# Substitutions in a minibinder against Tfx

The target was the DNA-binding protein Tfx from Methanothermobacter.

Target sequence: MSKKTFLTERQKTVLEMRERGWSQKKIARELKTTRQNVSAIERKAMENIEKSRNTLDFVKFLKSPVRILCRRGDTLDEIIKRLLEESNKEGIHVIHDSITLAFLIREKASHRIVHRVVKSDFEIGVTRDGEIIVDLNS

Starting minibinder sequence: GYDEQLAIVQEVKEAFRRWYAVVDKEFKRMIAEARRAGDKERLKEVLAAYEIFLYFSQGVFRTLMETRAAILEAKRLAENQ

Folding the sequences together gives this model.
Amino acid sequence: MSKKTFLTERQKTVLEMRERGWSQKKIARELKTTRQNVSAIERKAMENIEKSRNTLDFVKFLKSPVRILCRRGDTLDEIIKRLLEESNKEGIHVIHDSITLAFLIREKASHRIVHRVVKSDFEIGVTRDGEIIVDLNS
Amino acid sequence: GYDEQLAIVQEVKEAFRRWYAVVDKEFKRMIAEARRAGDKERLKEVLAAYEIFLYFSQGVFRTLMETRAAILEAKRLAENQ
Repeated sequence: MSKKTFLTERQKTVLEMRERGWSQKKIARELKTTRQNVSAIERKAMENIEKSRNTLDFVKFLKSPVRILCRRGDTLDEIIKRLLEESNKEGIHVIHDSITLAFLIREKASHRIVHRVVKSDFEIGVTRDGEIIVDLNS
Repeated sequence: GYDEQLAIVQEVKEAFRRWYAVVDKEFKRMIAEARRAGDKERLKEVLAAYEIFLYFSQGVFRTLMETRAAILEAKRLAENQ
């Protein structure tokens, strides 16, 4: 059976045409609408995709057996040390070495970490599979 | 093939990791020395250079991740023919 998504049929159609390399102008001609309307549909589709990804990440974070709080002033090295120690206590093998973790945490924490220091609080979850989830809901 | 491409990307990632580790350690040493000496002008210079290093290093890491993901997707599409 077909599974429902948060994308409308029109959003799916526009996304399919973009994947074929069609310009918004060409899509507008095919769907008998304006380029501006196609742009709006695509923008809304991308928003829905991002919200869906964020929802799944949050659920993964909630189910993470290890969760650590990264407080303003913590260094990235301290965070990684705690993450690896807590994961080991839970019998979880983190699938990244410490250098890769540093890059992933900085990439996922966005502006909450500048260089190697936490500028505003956030949390990191470690899933049963040893993946990390950065939670920015605080 | 795709497996060869993935192996090459992995080699690049390992080389980048080794390079990053050496340079990062040297920056940390230089920062510590400037702080101990109370040399504020030197500390400012080293921190500025370190900021540039961290910025471009993050970009290299992102590019490697995206390249690997693209190769994996191409392989998946080819195997599903």

All structures and outcomes below were predicted by computation, and none was measured in an experiment.

## S to A at position 57, R to P at position 62

With these two substitutions in the binder's second helix, predicted affinity fell below that of the starting design. Neither design could be placed reliably on the target, so contacts could not explain the loss. Proline tends to disrupt helices, but its effect was not separated from the alanine's.

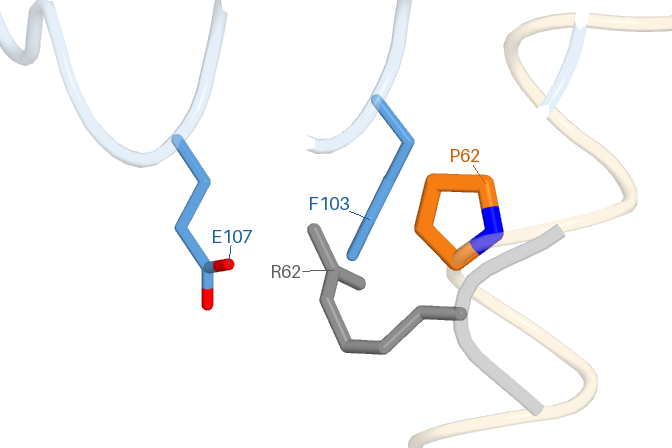
R to P at position 62, with the old side chain in gray, the new one in orange, and target F103 and E107 in blue. Here and below, any dashes link polar atoms that lie close in one sampled model; the text goes by what most predictions agree on, which may be fewer bonds.

## L to F at position 54, R to A at position 62

Against Tfx, this variant was modelled as a worse binder than the start. It enlarged one hydrophobic side chain and removed a positive charge, both on helix 2. Its placement was too uncertain to blame either change.

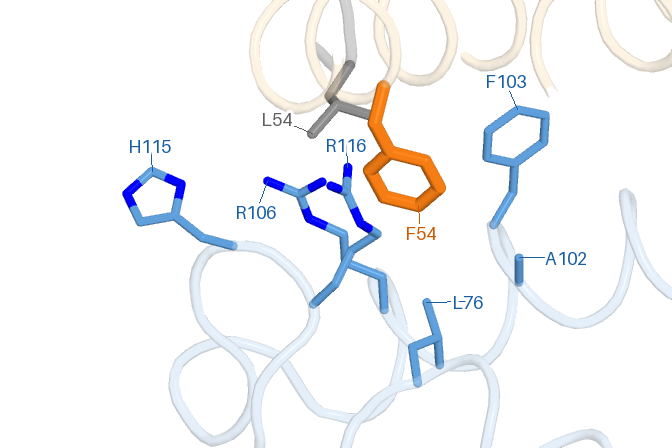
L to F at position 54, with target residues including F103, R106, H115 and R116.

## L to E at position 54, F to S at position 61

Computed affinity again came out lower than the start's. Two hydrophobic side chains became polar, which may have removed useful packing surface, though there was no dependable model of the complex to confirm it.

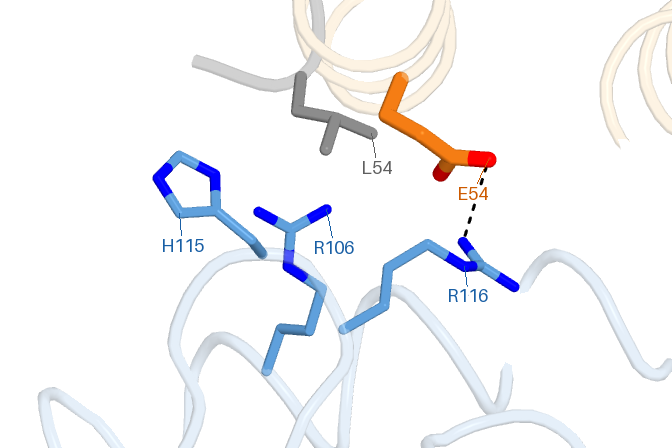
L to E at position 54, with target R106, H115 and R116.

## E to N at position 51, Q to N at position 58

Set against the start, this pair drew a worse prediction. Asparagine is shorter than either original residue and less comfortable in a helix. That was one possible cost, but the binding geometry remained unresolved.

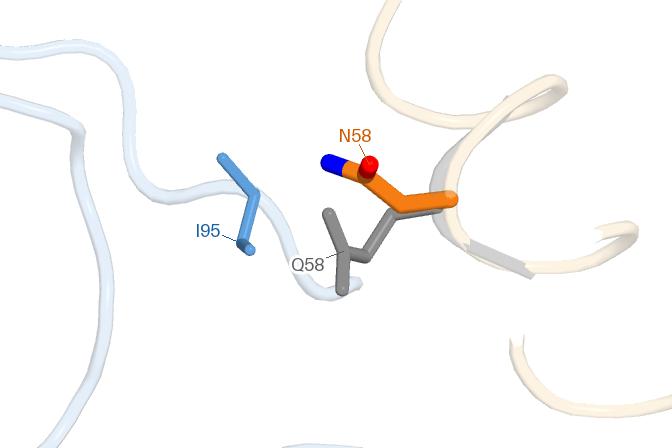
Q to N at position 58, with target I95 and the old binder overlaid on the new pose.

## Q to F at position 58

Predicted affinity diminished with this single substitution. An aromatic ring apparently served less well than glutamine's polar amide at this point on helix 2, although no trustworthy contacts showed why.

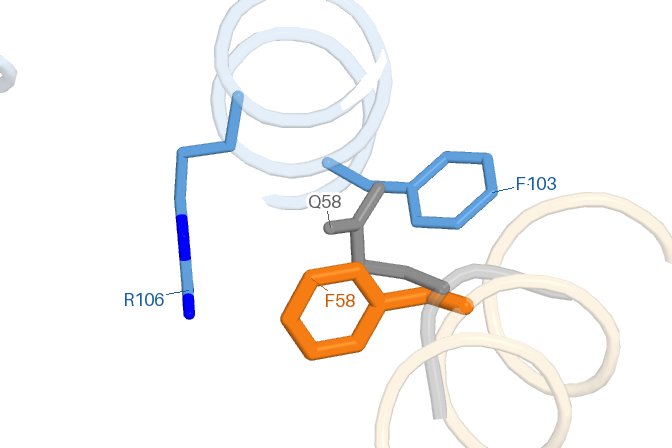
Q to F at position 58, with target F103 and R106 and the old binder overlaid on the new pose.

## Y to A at position 20, Q to E at position 58

This variant was expected to bind Tfx less well than the start. Helix 1 lost a large aromatic side chain and helix 2 gained a negative charge. Without a settled placement, the loss could not be traced to a contact.

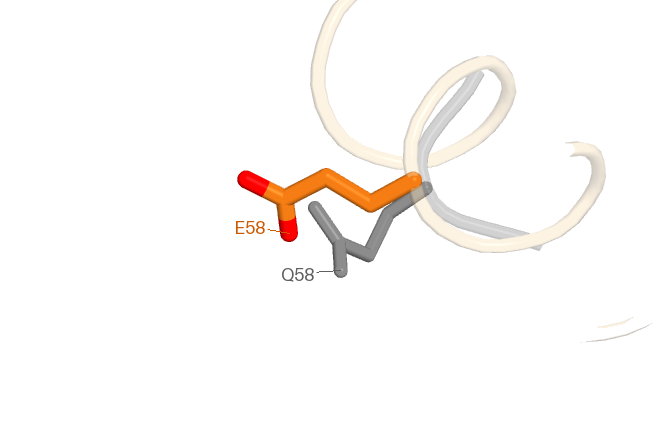
Q to E at position 58, with the old binder overlaid on the new pose and no target residue near enough to draw.

## E to Q at position 51, S to I at position 57

In the model, affinity appeared lower with this pair, so the start remained the best design so far. The substitutions removed a charge and added a branched hydrophobic group on helix 2. Once more, the complex was too uncertain to interpret.

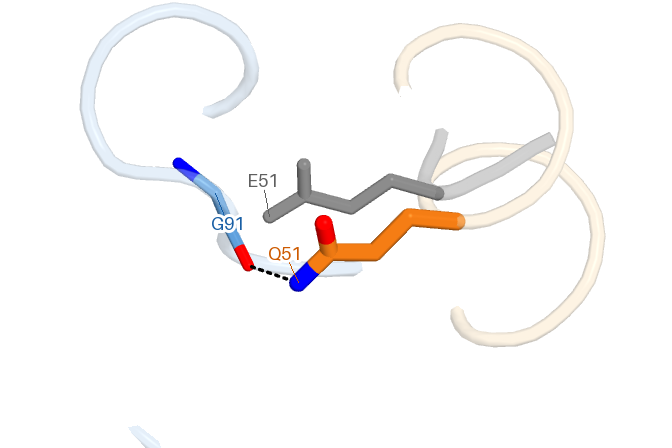
E to Q at position 51, with target G91 and the old binder overlaid on the new pose.

## Y to D at position 50

Compared with the start, the prediction for this variant was far better, and it became the best design so far. The binder now had a well-defined position on the target, in which D50 on helix 2 formed a salt bridge with R116 in a target loop.

Because the substitution came alone, the gain belonged to it. A short, negatively charged side chain plausibly complemented the positive arginine much better than a bulky, neutral tyrosine did. Whether the tyrosine had also been in the way was unclear, since its own contacts could not be established.

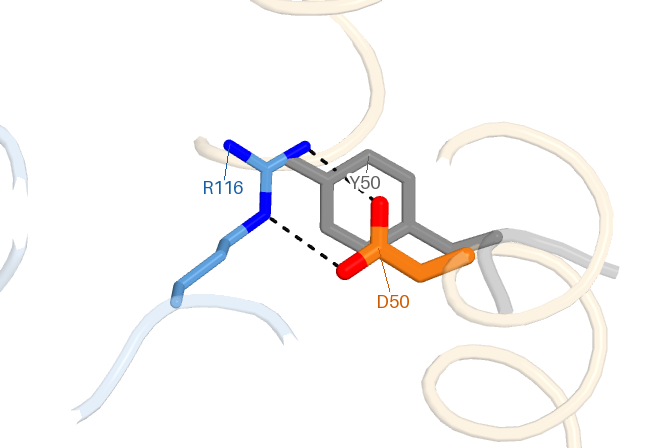
Y to D at position 50, with target R116.

## A to L at position 21

Predicted affinity dropped relative to the best design so far. On binder helix 1, A21 had only grazed target I99, whereas leucine packed against it. The added contact did not explain the loss, and it showed that more hydrophobic contact need not improve a design. Alanine stayed.

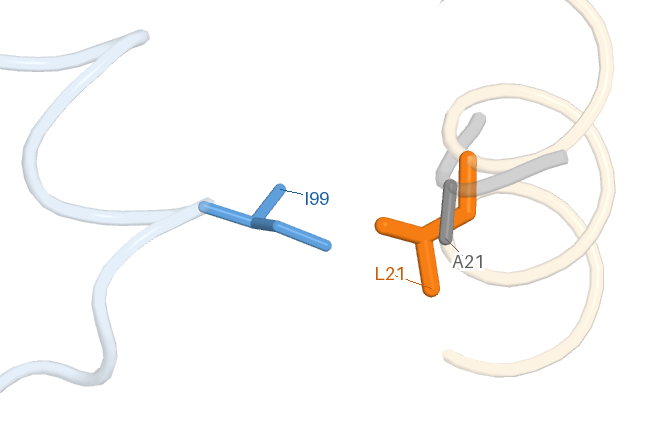
A to L at position 21, with target I99.

## E to D at position 51

This variant was modelled as about as good a binder as the best design so far. Binder E51 had rested against target H115, and the shorter aspartate kept that packing while adding a hydrogen bond. Either acid seemed acceptable beside this loop histidine, and the substitution was not carried forward.

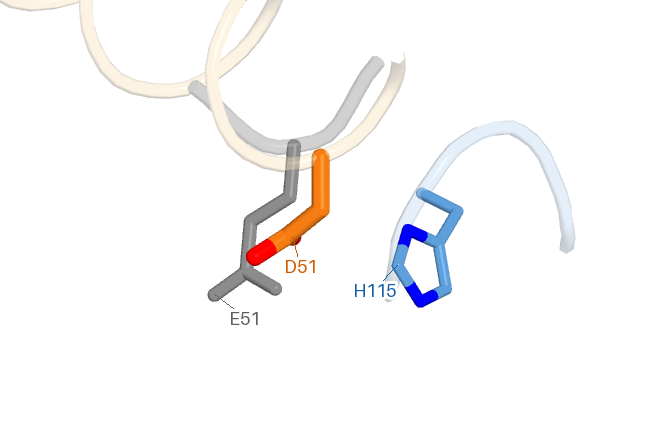
E to D at position 51, with target H115.

## F to V at position 27, I to V at position 31

Computed affinity appeared essentially unchanged. Both original helix 1 residues had only brushed target R116. V27 still did, V31 had no consistent target contact, and binder K28 lost its packing against R116. These positions probably sat at the margin of the interface, where smaller side chains cost little. Neither valine was kept.

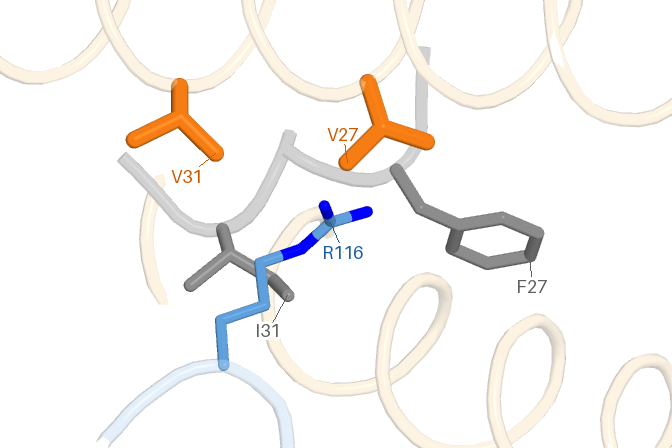
F to V at position 27 and I to V at position 31, with target R116.

## F to V at position 16, F to N at position 53

Next to the best design so far, this pair was predicted to be worse and was dropped. Binder F16 on helix 1 had packed against target F103, a contact that valine did not maintain. On helix 2, position 53 only skimmed target R116 with either side chain.

The lost contact between aromatic rings was the more visible explanation. However, replacing binder F53 with a polar residue could also have weakened the binder's own fold.

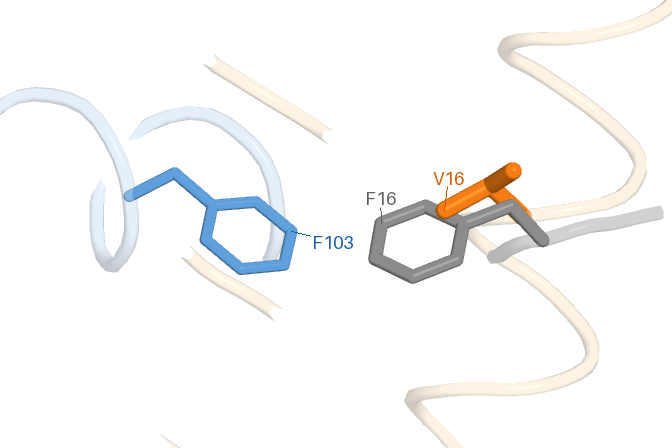
F to V at position 16, with target F103.

## R to E at position 17, Y to E at position 55

Predicted affinity improved, and both substitutions entered the best design so far. On helix 2, Y55 had made no lasting target contact, while E55 hydrogen-bonded to target H115.

The picture on helix 1 was mixed. Binder R17 had packed against target D97 and I99 and formed a salt bridge with D97. E17 kept the I99 packing and gained a hydrogen bond to target T100, but put a negative charge near D97. Meanwhile, binder K13 picked up a salt bridge to D97 and a hydrogen bond to T100. The new polar contacts may have outweighed the repulsion, though neither substitution could be credited alone.

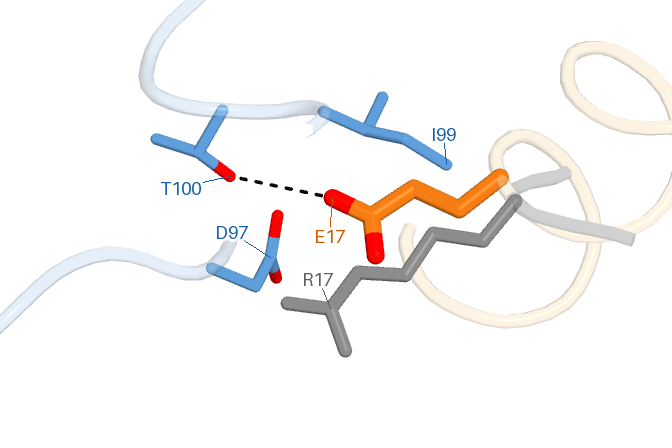
R to E at position 17, with target D97, I99 and T100.

## E to V at position 17, L to R at position 77

Against Tfx, this variant was a better predicted binder and became the best design so far. Binder V17 still packed against target I99 but carried no charge to repel target D97. Position 17 gave up its hydrogen bond to target T100, and binder K13 lost its salt bridge to D97.

Near the end of helix 2, L77 had scarcely reached target E19. Arginine formed a salt bridge with that residue and a hydrogen bond to its backbone. Relief of repulsion, the new charge pair, or both could have produced the gain.

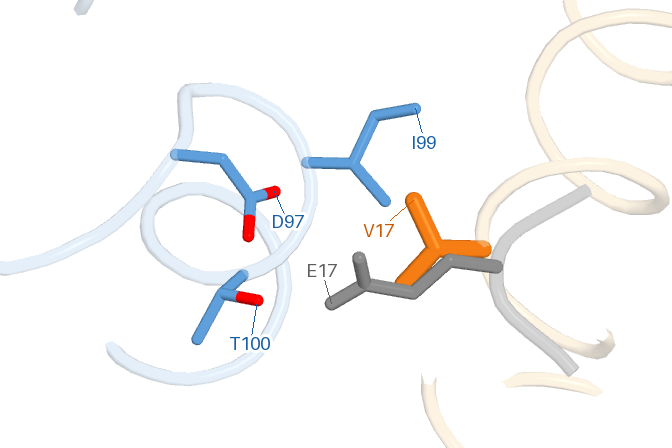
E to V at position 17, with target D97, I99 and T100.

## F to W at position 27

Modelled affinity seemed to match that of the best design so far, and phenylalanine stayed. The larger ring made the same glancing contact with target R116. Together with the earlier valine variant, this suggested that side-chain size mattered little at binder position 27.

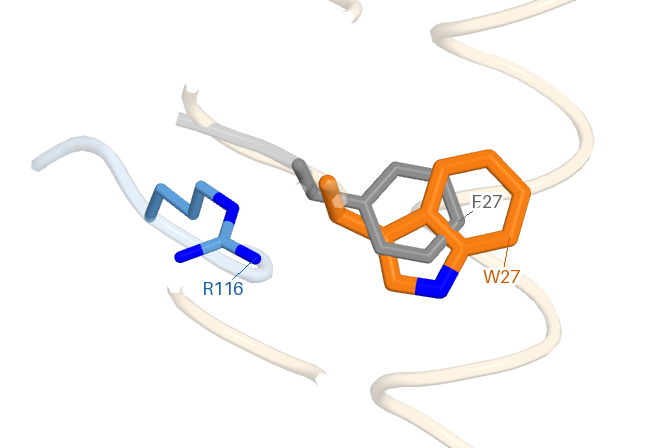
F to W at position 27, with target R116.

## K to Y at position 28, R to N at position 76

The prediction for this pair was worse than for the best design so far, and neither was kept. On helix 1, binder K28 had formed a salt bridge with target D77 and packed against target R116 despite their like charges. Tyrosine kept the packing and hydrogen-bonded to both, but could not supply the salt bridge.

On helix 2, binder R76 had paired with target E19, whereas asparagine found no stable partner. Elsewhere, binder Q58 traded packing for a hydrogen bond with target R106, and binder E73 no longer sat close to E19. Losing the salt bridges probably cost more than the new hydrogen bonds and reduced repulsion returned.

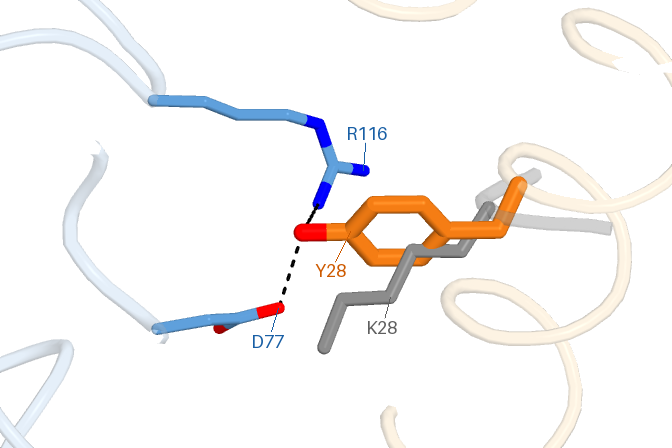
K to Y at position 28, with target D77 and R116.

## K to R at position 28, E to Y at position 55

Predicted affinity declined from the best design so far. Binder R28 reproduced lysine's contacts with target D77 and R116, but restoring tyrosine at position 55 removed that position's hydrogen bond to target H115.

Binder D50 gained a hydrogen bond to H115, yet binder E51 stopped packing against that histidine, and binder Q58 lost its packing with target F103 and R106. The contacts pointed toward position 55 as the likelier cause, although an effect of the arginine could not be excluded.

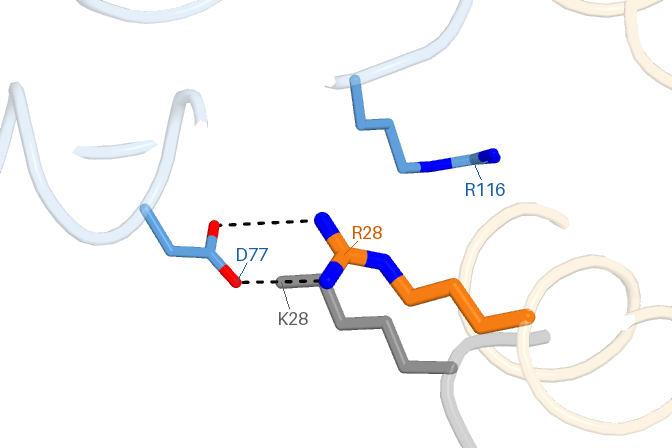
K to R at position 28, with target D77 and R116.

## The best design overall

The best design came from the variant that introduced V17 and R77. Relative to the start, it carried R to V at position 17, Y to D at position 50, Y to E at position 55 and L to R at position 77. It was predicted to bind far better, with a confidently modelled interface.

Final sequence: GYDEQLAIVQEVKEAFVRWYAVVDKEFKRMIAEARRAGDKERLKEVLAADEIFLEFSQGVFRTLMETRAAILEAKRRAENQ

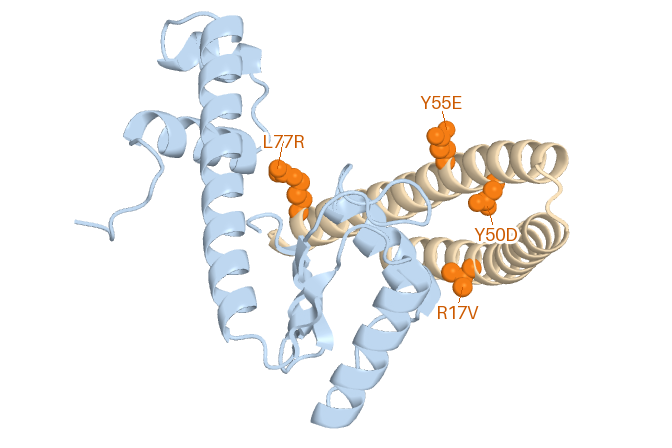
The whole final complex, with the target in pale blue, the binder in pale orange and the side chains that differ from the start as orange spheres.

## What Tfx wanted from a binder

Above all, the predictions favored aspartate at binder position 50, opposite target R116. Binder D24 also paired with that arginine, and L54 packed against both it and target H115. The histidine took packing from an acidic residue at binder position 51 and a hydrogen bond from binder E55.

Along the target helix bearing I99, F103 and L104, the favored design presented aromatic or hydrophobic side chains: F16, V17, Y20 and F61. Polar contacts bordered them, with binder K13 reaching target T100, and binder Q58 and R62 reaching target E107. Positive side chains met the target's other acids, with binder K28 at D77 and binder R76 and R77 at E19. Most of these roles were read from the modelled structure and never isolated by a single substitution.

The predictions disfavored tyrosine at binder position 50, leucine at 21 and, in the starting design, phenylalanine at 58. They also went against variants that put proline in helix 2, stripped aromatic rings facing target F103, or removed the charges at binder positions 28 and 76 together. Resizing the marginal binder residues at 27 and 31 offered no predicted gain.